# Nanobody variants against universal stress protein F

Universal stress protein F belongs to a family of small bacterial proteins associated with stress responses. The site addressed by this nanobody (VHH) consisted mostly of loops, several of them acidic, together with neighboring strand and helix residues.

Target sequence: MFKKIMTPVDLAHKGDLGKALDCAADLAKHYGAEVVYVGVTAATPSSTAHNPEEFEAKLKAFAEEQGKQHGVTVSSKMEMCHDPTTEVDDAIIKATKETGADLVIMASHVPNVFDIVWPSNGGSVAEHVDCSVLVVRS

Starting nanobody: EVQLVESGGGLVQPGGSLRLSCAASGFTDHRYGYSWVRQAPGKGLEWIGRIGYLEGQKYNPSLKSLVTISRDNSKNTLYLQMNSLRAEDTATYYCARRPAIYFGFDYWGQGTTVTVSS

Co-folded model of the target and the binder:
Amino acid sequence: MFKKIMTPVDLAHKGDLGKALDCAADLAKHYGAEVVYVGVTAATPSSTAHNPEEFEAKLKAFAEEQGKQHGVTVSSKMEMCHDPTTEVDDAIIKATKETGADLVIMASHVPNVFDIVWPSNGGSVAEHVDCSVLVVRS
Amino acid sequence: EVQLVESGGGLVQPGGSLRLSCAASGFTDHRYGYSWVRQAPGKGLEWIGRIGYLEGQKYNPSLKSLVTISRDNSKNTLYLQMNSLRAEDTATYYCARRPAIYFGFDYWGQGTTVTVSS
């Protein structure tokens, strides 16, 4: 059914992604699909990386670790933007076109709220991509 | 303890302007995105817009001409400027902190009420 699964990751907060990462790996094993790990960064230094080359290396290493841990074929894709903290939706949409992904798996917080607020990340992605979107609540 | 505290609400006449503030505290890394969200009496939540740490902005297309979001990172404070207010803008206004790549928000303020009435 699915051949290429894309999942956004936050290298600064990897611990918050576990359920979504496991879901991506499980579906990839079930379908014999590849998992593409997408990271979004600015050119300016951050706590994660001093420059985009360092960010890309860390993203690739993260993807390779996931591939070893779960026994799935993996790759990585870095997206650059001006302000990752507000542009992540557009970056994910762009990445789906560039990677040819047929499924996007995204994590969601389960706040005291928020199935009902139209959302910055998942809702915008689901409205503007040509592929399936799965939102995994924590 | 993370806190988001909205202020600046009150009674305003139709056609008037108002600036709301949201003071963020209780955490040391302020590299987050934030949204303004409102809820009119008896209605659901409506997303107004968001601002990132590097001041990138996105708005609800239906409200884009009426609102401006800004932030002062030295004070960890967000602002919502509202202009040409109408009775339908009467609502409780909330700010909410947004983790980078997740759906939803992890912290909310308690809200500030704006009433637009003659």

Residues are numbered sequentially along each chain, without an antibody numbering scheme. All structures and binding effects described here were computed, and none was measured.

In the starting complex, the binder's CDR2 lay along target Asp83 to Asp90, and CDR3 reached target Pro8 to Asp10 and Ala107 to His109. Framework residues covered the target loop around Phe114. Each design was made from, and compared with, the best one so far, called the working design.

## 1. p.Leu54Asp/p.Phe103Trp

Binder Leu54, in CDR2, rested against target Asp83 and hydrogen-bonded to it through the backbone. Phe103, in CDR3, paired its backbone with target Ala107 and His109 and touched Ser108 and Val135.

Predicted binding was weaker, and no reliable pose emerged. Repulsion from Asp83 or the bulk of tryptophan could have been responsible.

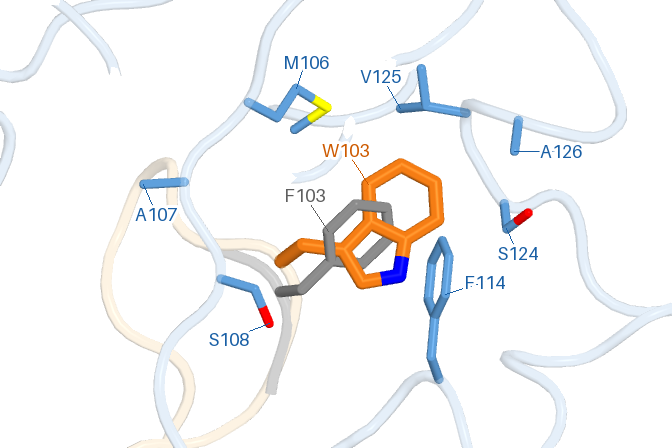
Edit p.Phe103Trp near target Met106, Ala107 and Ser108, with the old side chain gray, the new one orange and target residues blue. Each close-up shows one of several predicted models, with close polar atoms joined by dashes; the discussion ignores those that don't recur across predictions.

## 2. p.Arg31Asn/p.Leu54Ile

In CDR1, Arg31 only grazed target Pro45 to Ser47 and Thr85, while binder Leu54 sat on target Asp83.

The pair came out behind in the prediction and could not be placed with confidence. Isoleucine branches close to the backbone and may have disturbed CDR2, but its effect could not be separated from the loss of arginine.

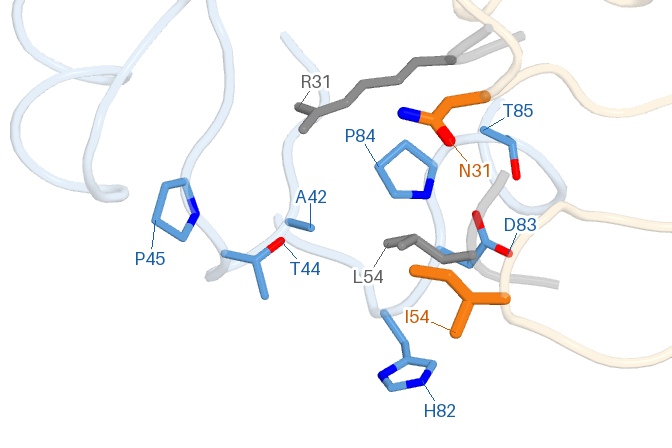
Edits p.Arg31Asn/p.Leu54Ile with target Pro45, Asp83 and Thr85.

## 3. p.Leu54Ile/p.Phe103Glu

These edits replaced the leucine on target Asp83 and the aromatic ring against target Ser108 and Val135.

Together they were predicted to be deleterious, leaving the binding mode uncertain. A carboxylate would plausibly be costly beside nonpolar Val135, although neither edit was tested alone.

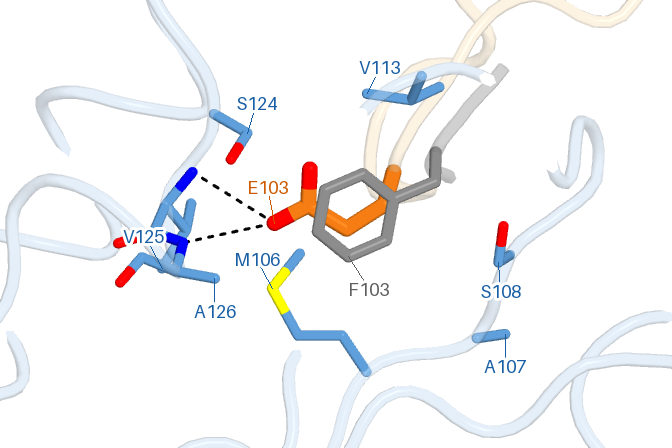
Edit p.Phe103Glu beside target Met106, Ala107 and Ser108.

## 4. p.Tyr102Ile

Tyr102 of CDR3 lay against target Asp16, Leu17, Ala107 and His109.

The edit was predicted to be neutral and was not kept. Isoleucine traded Leu17 for Ser108 and retained the other partners, suggesting that this surface did not require an aromatic ring.

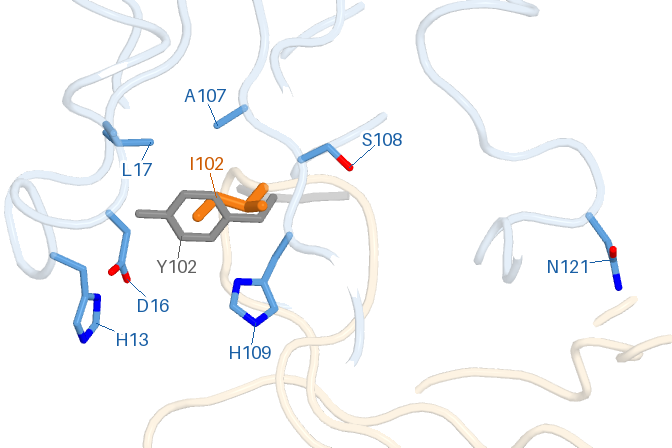
Edit p.Tyr102Ile among target Asp16, Leu17, Ser108 and His109.

## 5. p.Ala100Lys

Ala100, in CDR3, made only glancing contact with target Val88.

Predicted binding was essentially unchanged, so alanine stayed. Lysine merely brushed target Asp10 and Val88, and binder Leu45 lost contact with target Phe114. With no salt bridge to Asp10, the added charge apparently offered little.

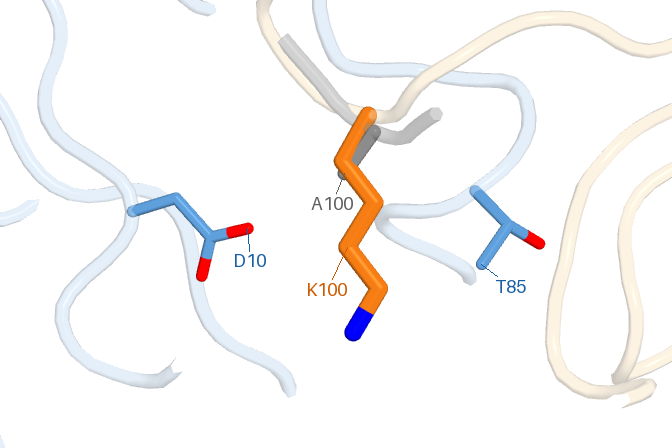
Edit p.Ala100Lys with target Asp10 and Thr85.

## 6. p.Gly52Leu

Gly52 of CDR2 lay just within reach of target Asp83, Thr85 and Thr86.

Leucine was computed to be highly unfavorable and gave no dependable pose. The two loops probably approached too closely here to admit its side chain.

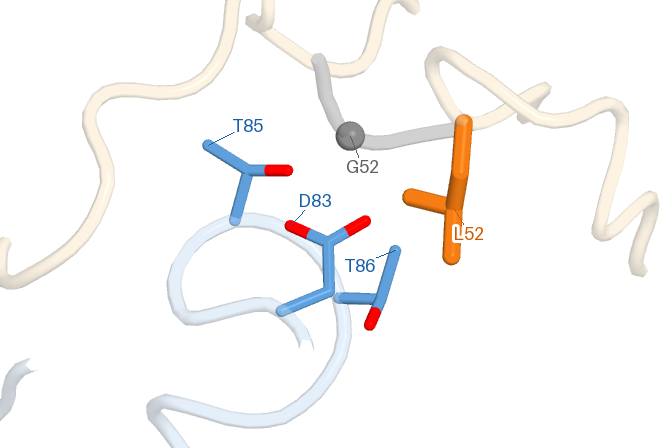
Edit p.Gly52Leu facing target Asp83, Thr85 and Thr86.

## 7. p.Ala100Tyr

The methyl group of binder Ala100, which scarcely reached target Val88, was replaced with a large aromatic side chain.

Predicted binding was stronger, and this became the working design. Tyr100 packed against target Asp10, Val40, Pro84, Thr85 and Val88, probably filling a partly nonpolar hollow that neither alanine nor lysine had occupied well. Elsewhere, binder Arg31 gained contact with target His13, while binder Tyr102 and Phe103 lost their packing against Asp16 and Ser108, respectively.

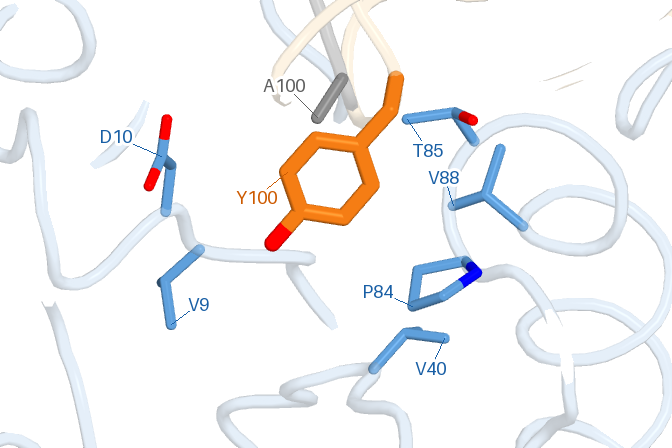
Edit p.Ala100Tyr among target Asp10, Val40, Pro84, Thr85 and Val88.

## 8. p.Leu54Lys

Binder Leu54 still met target Asp83 through both packing and a backbone hydrogen bond.

Lysine came out behind in the prediction. It preserved both interactions and added a hydrogen bond to target Thr44, and binder Trp47 gained contact with target Trp118. The contacts therefore did not explain the decline.

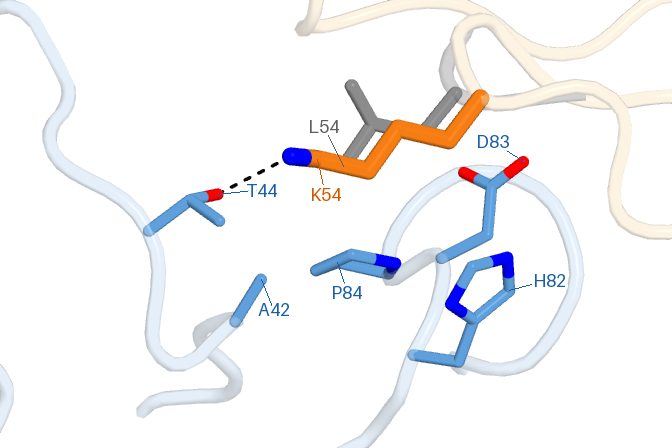
Edit p.Leu54Lys near target Thr44 and Asp83.

## 9. p.Gly52Gln/p.Tyr100Arg

In the working design, the Gly52 backbone hydrogen-bonded to target Thr86, and binder Tyr100 occupied the hollow between target Asp10 and Val88.

Predicted binding was far weaker, with no trustworthy placement of the nanobody. Crowding at position 52 may have sufficed, given design 6, though removing the tyrosine ring could have added to the cost.

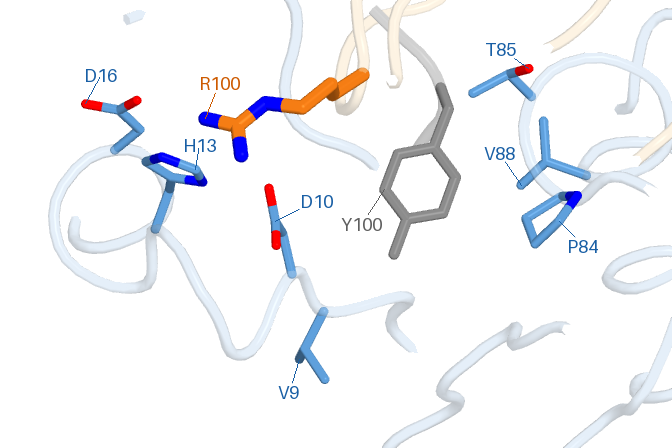
Edit p.Tyr100Arg, laid onto the earlier design's pose, with target Asp10, Pro84 and Val88.

## 10. p.His30Asp/p.Gly33Leu

Both CDR1 residues made marginal contacts, His30 with target Ser47 and Thr85, and Gly33 with Thr85.

The pair was predicted to be beneficial and was carried forward. Asp30 hydrogen-bonded to the backbone and side chain of Ser47, and Leu33 settled against Thr85. Binder Arg50 gained a salt bridge to target Asp89 and lost a hydrogen bond to the target Gly122 backbone, while framework Pro61 met target Asn121. The benefit may have come from polar anchoring, added packing or both.

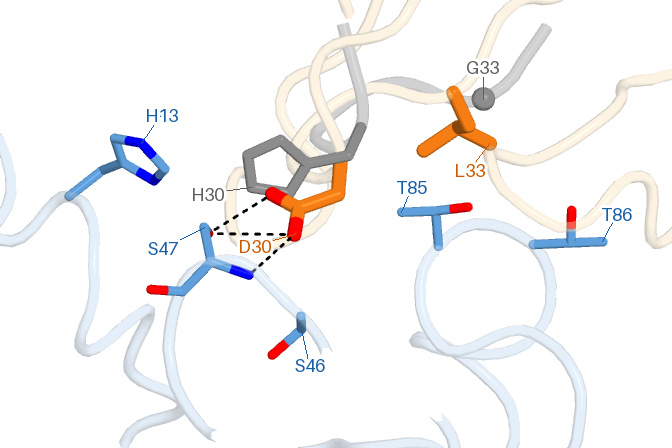
Edits p.His30Asp/p.Gly33Leu with target Ser46, Ser47 and Thr85.

## 11. p.Leu54Ser/p.Ile101Phe

Binder Leu54 covered target Asp83, and Ile101 of CDR3 nestled against target Pro8, Val9 and Asp10.

This design fell far behind in the prediction, and its pose was unresolved. Serine may have given up useful packing, and phenylalanine may have fitted poorly, but this design alone could not apportion the loss.

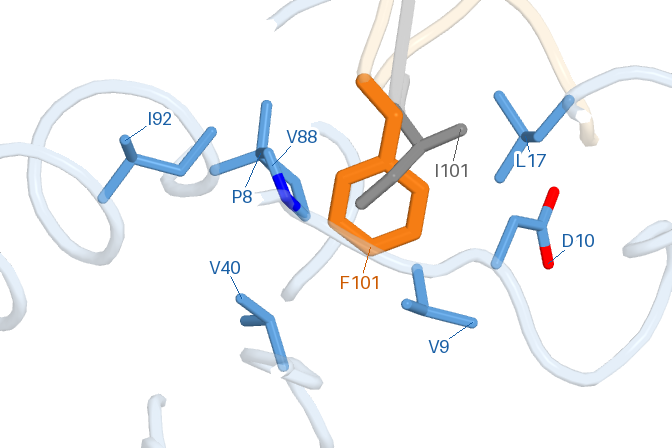
Edit p.Ile101Phe near target Pro8, Val9, Asp10 and Leu17.

## 12. p.Gly52Asp

Binder Gly52, whose backbone bonded to target Thr86, received a short acidic side chain.

The edit was predicted to be strongly deleterious, and no convincing complex formed in the model. Lack of room would account for leucine, glutamine and aspartate alike, with repulsion from target Asp83 a possible further penalty here.

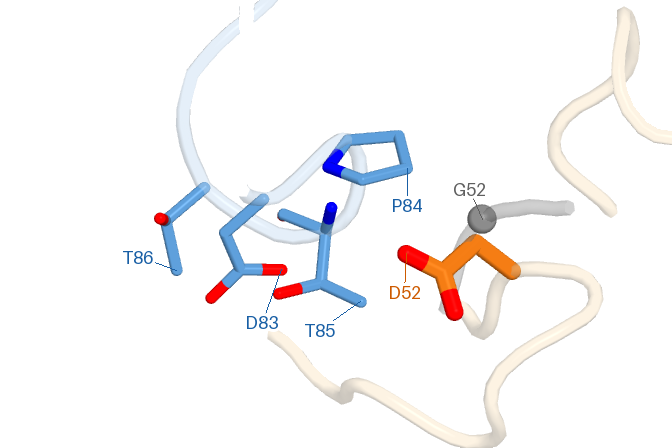
Edit p.Gly52Asp beside target Asp83 to Thr86.

## 13. p.Pro99Asp

Pro99, near the start of CDR3, leaned on target His109.

Aspartate was computed to be favorable and entered the working design. The His109 packing disappeared and the new carboxylate lay near the like-charged target Asp10, so the contacts did not account for the gain. Removing proline's backbone constraint may have let CDR3 settle better.

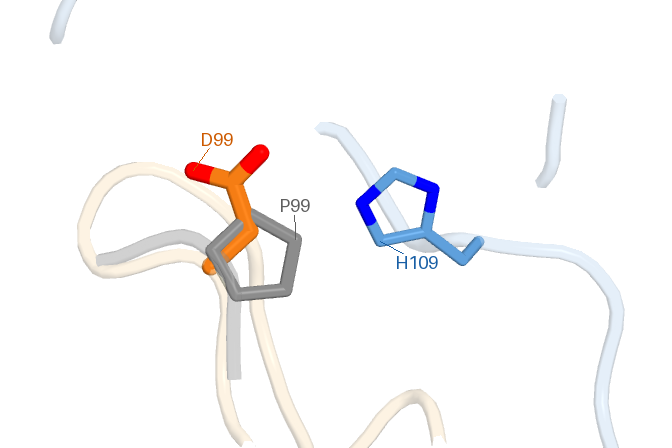
Edit p.Pro99Asp with target His109.

## 14. p.Ile101Phe

Binder Ile101, still against target Pro8, Val9 and Asp10, was this time edited alone.

Predicted binding was much weaker. Phenylalanine reached the same residues, but binder Asp30 lost its hydrogen bonds to target Ser47, and binder Pro61 parted from target Asn121. These distant losses suggested that accommodating the ring shifted the whole nanobody.

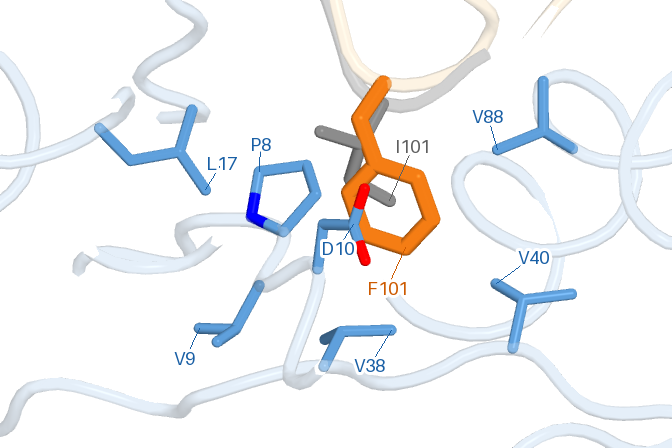
Edit p.Ile101Phe among target Pro8, Val9, Asp10 and Val40.

## 15. p.Tyr100Met

The ring of binder Tyr100 now contacted target Asp10, Pro84, Thr85 and Val88.

The prediction put methionine behind. It kept the other partners but missed Asp10, and binder Tyr102 lost contact with target Asp16. A narrow, flexible chain seemed less able than a broad ring to span the hollow.

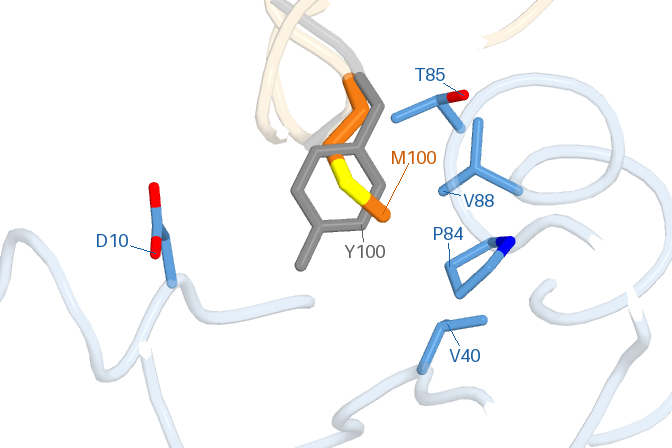
Edit p.Tyr100Met with target Asp10, Pro84, Thr85 and Val88.

## 16. p.Ile101Ala

The side chain of binder Ile101, seated on target Pro8 to Asp10, was cut back to a methyl group.

This was computed to be very unfavorable. Alanine touched only Asp10, and binder Pro61 separated from target Asn121. Together with the phenylalanine result, this pointed to a pocket suited to a medium-sized hydrophobic residue.

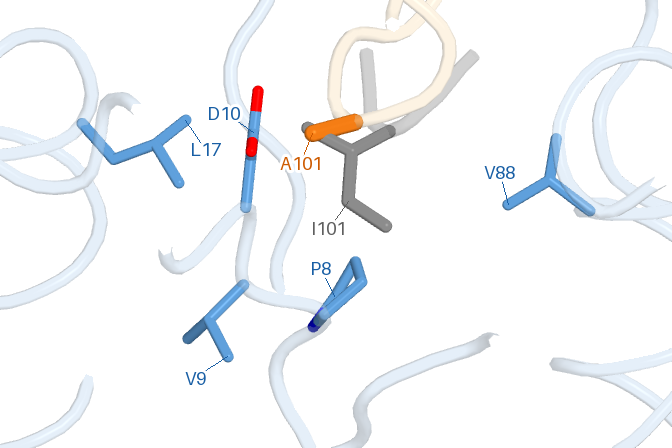
Edit p.Ile101Ala facing target Pro8, Val9 and Asp10.

## 17. p.Asp106Tyr

Binder Asp106, toward the end of CDR3, rested against target His109.

With tyrosine, predicted binding was far weaker. The new residue left His109 and only skimmed target Pro111, Asn112 and Asp115, while binder Asp30 lost its bonds to target Ser47. The ring probably could not fit where the short aspartate had sat.

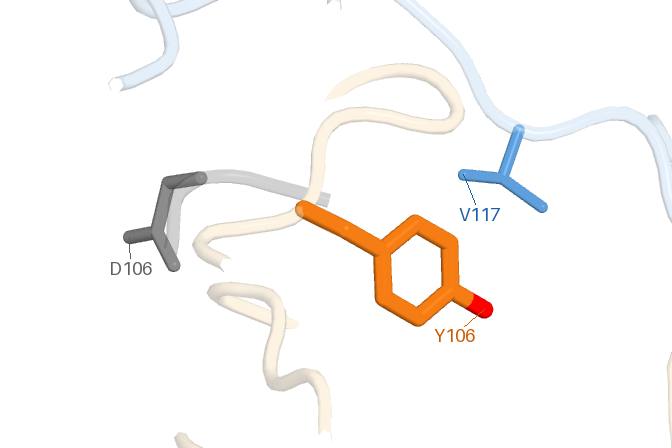
Edit p.Asp106Tyr near target Val117, with the old binder laid onto the new pose.

## The best design and what the target favored

The highest-ranked design carried p.His30Asp/p.Gly33Leu/p.Pro99Asp/p.Ala100Tyr. Its predicted binding was far stronger than that of the starting nanobody, and its interface was modelled with confidence.

Final nanobody: EVQLVESGGGLVQPGGSLRLSCAASGFTDDRYLYSWVRQAPGKGLEWIGRIGYLEGQKYNPSLKSLVTISRDNSKNTLYLQMNSLRAEDTATYYCARRDYIYFGFDYWGQGTTVTVSS

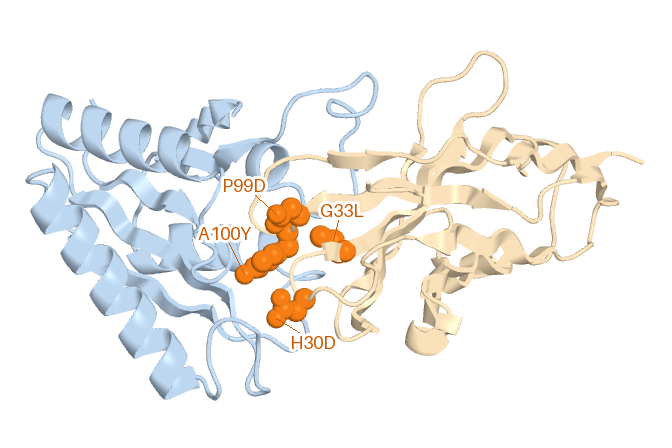
The final complex, with the target pale blue, the binder pale orange and side chains that differ from the start as orange spheres.

In CDR3, the predictions favored a broad ring at position 100, between target Asp10 and Val88, and isoleucine at 101, against target Pro8 and Val9. Position 102 accepted tyrosine or isoleucine. Aspartate was preferred to proline at 99 and to tyrosine at 106. Binder Phe103 combined backbone pairing to target Ala107 with packing on Met106 and Val135, though it was only edited alongside position 54.

In CDR2, they favored a close backbone approach to target Asp83 to Thr86, with glycine at 52 and leucine at 54. In CDR1, Asp30 and Leu33 were favored as a pair, supplying a hydrogen-bond acceptor for target Ser47 and a nonpolar partner for Thr85. Unedited contacts completed the modelled interface: binder Arg50 and Arg98 formed salt bridges with target Asp89, binder Lys58 did so with Asp90, and framework Leu45 and Trp108 covered target Phe114 and Val117.

The predictions argued most strongly against adding a side chain at binder position 52, enlarging or shrinking Ile101, and placing a bulky ring at 106.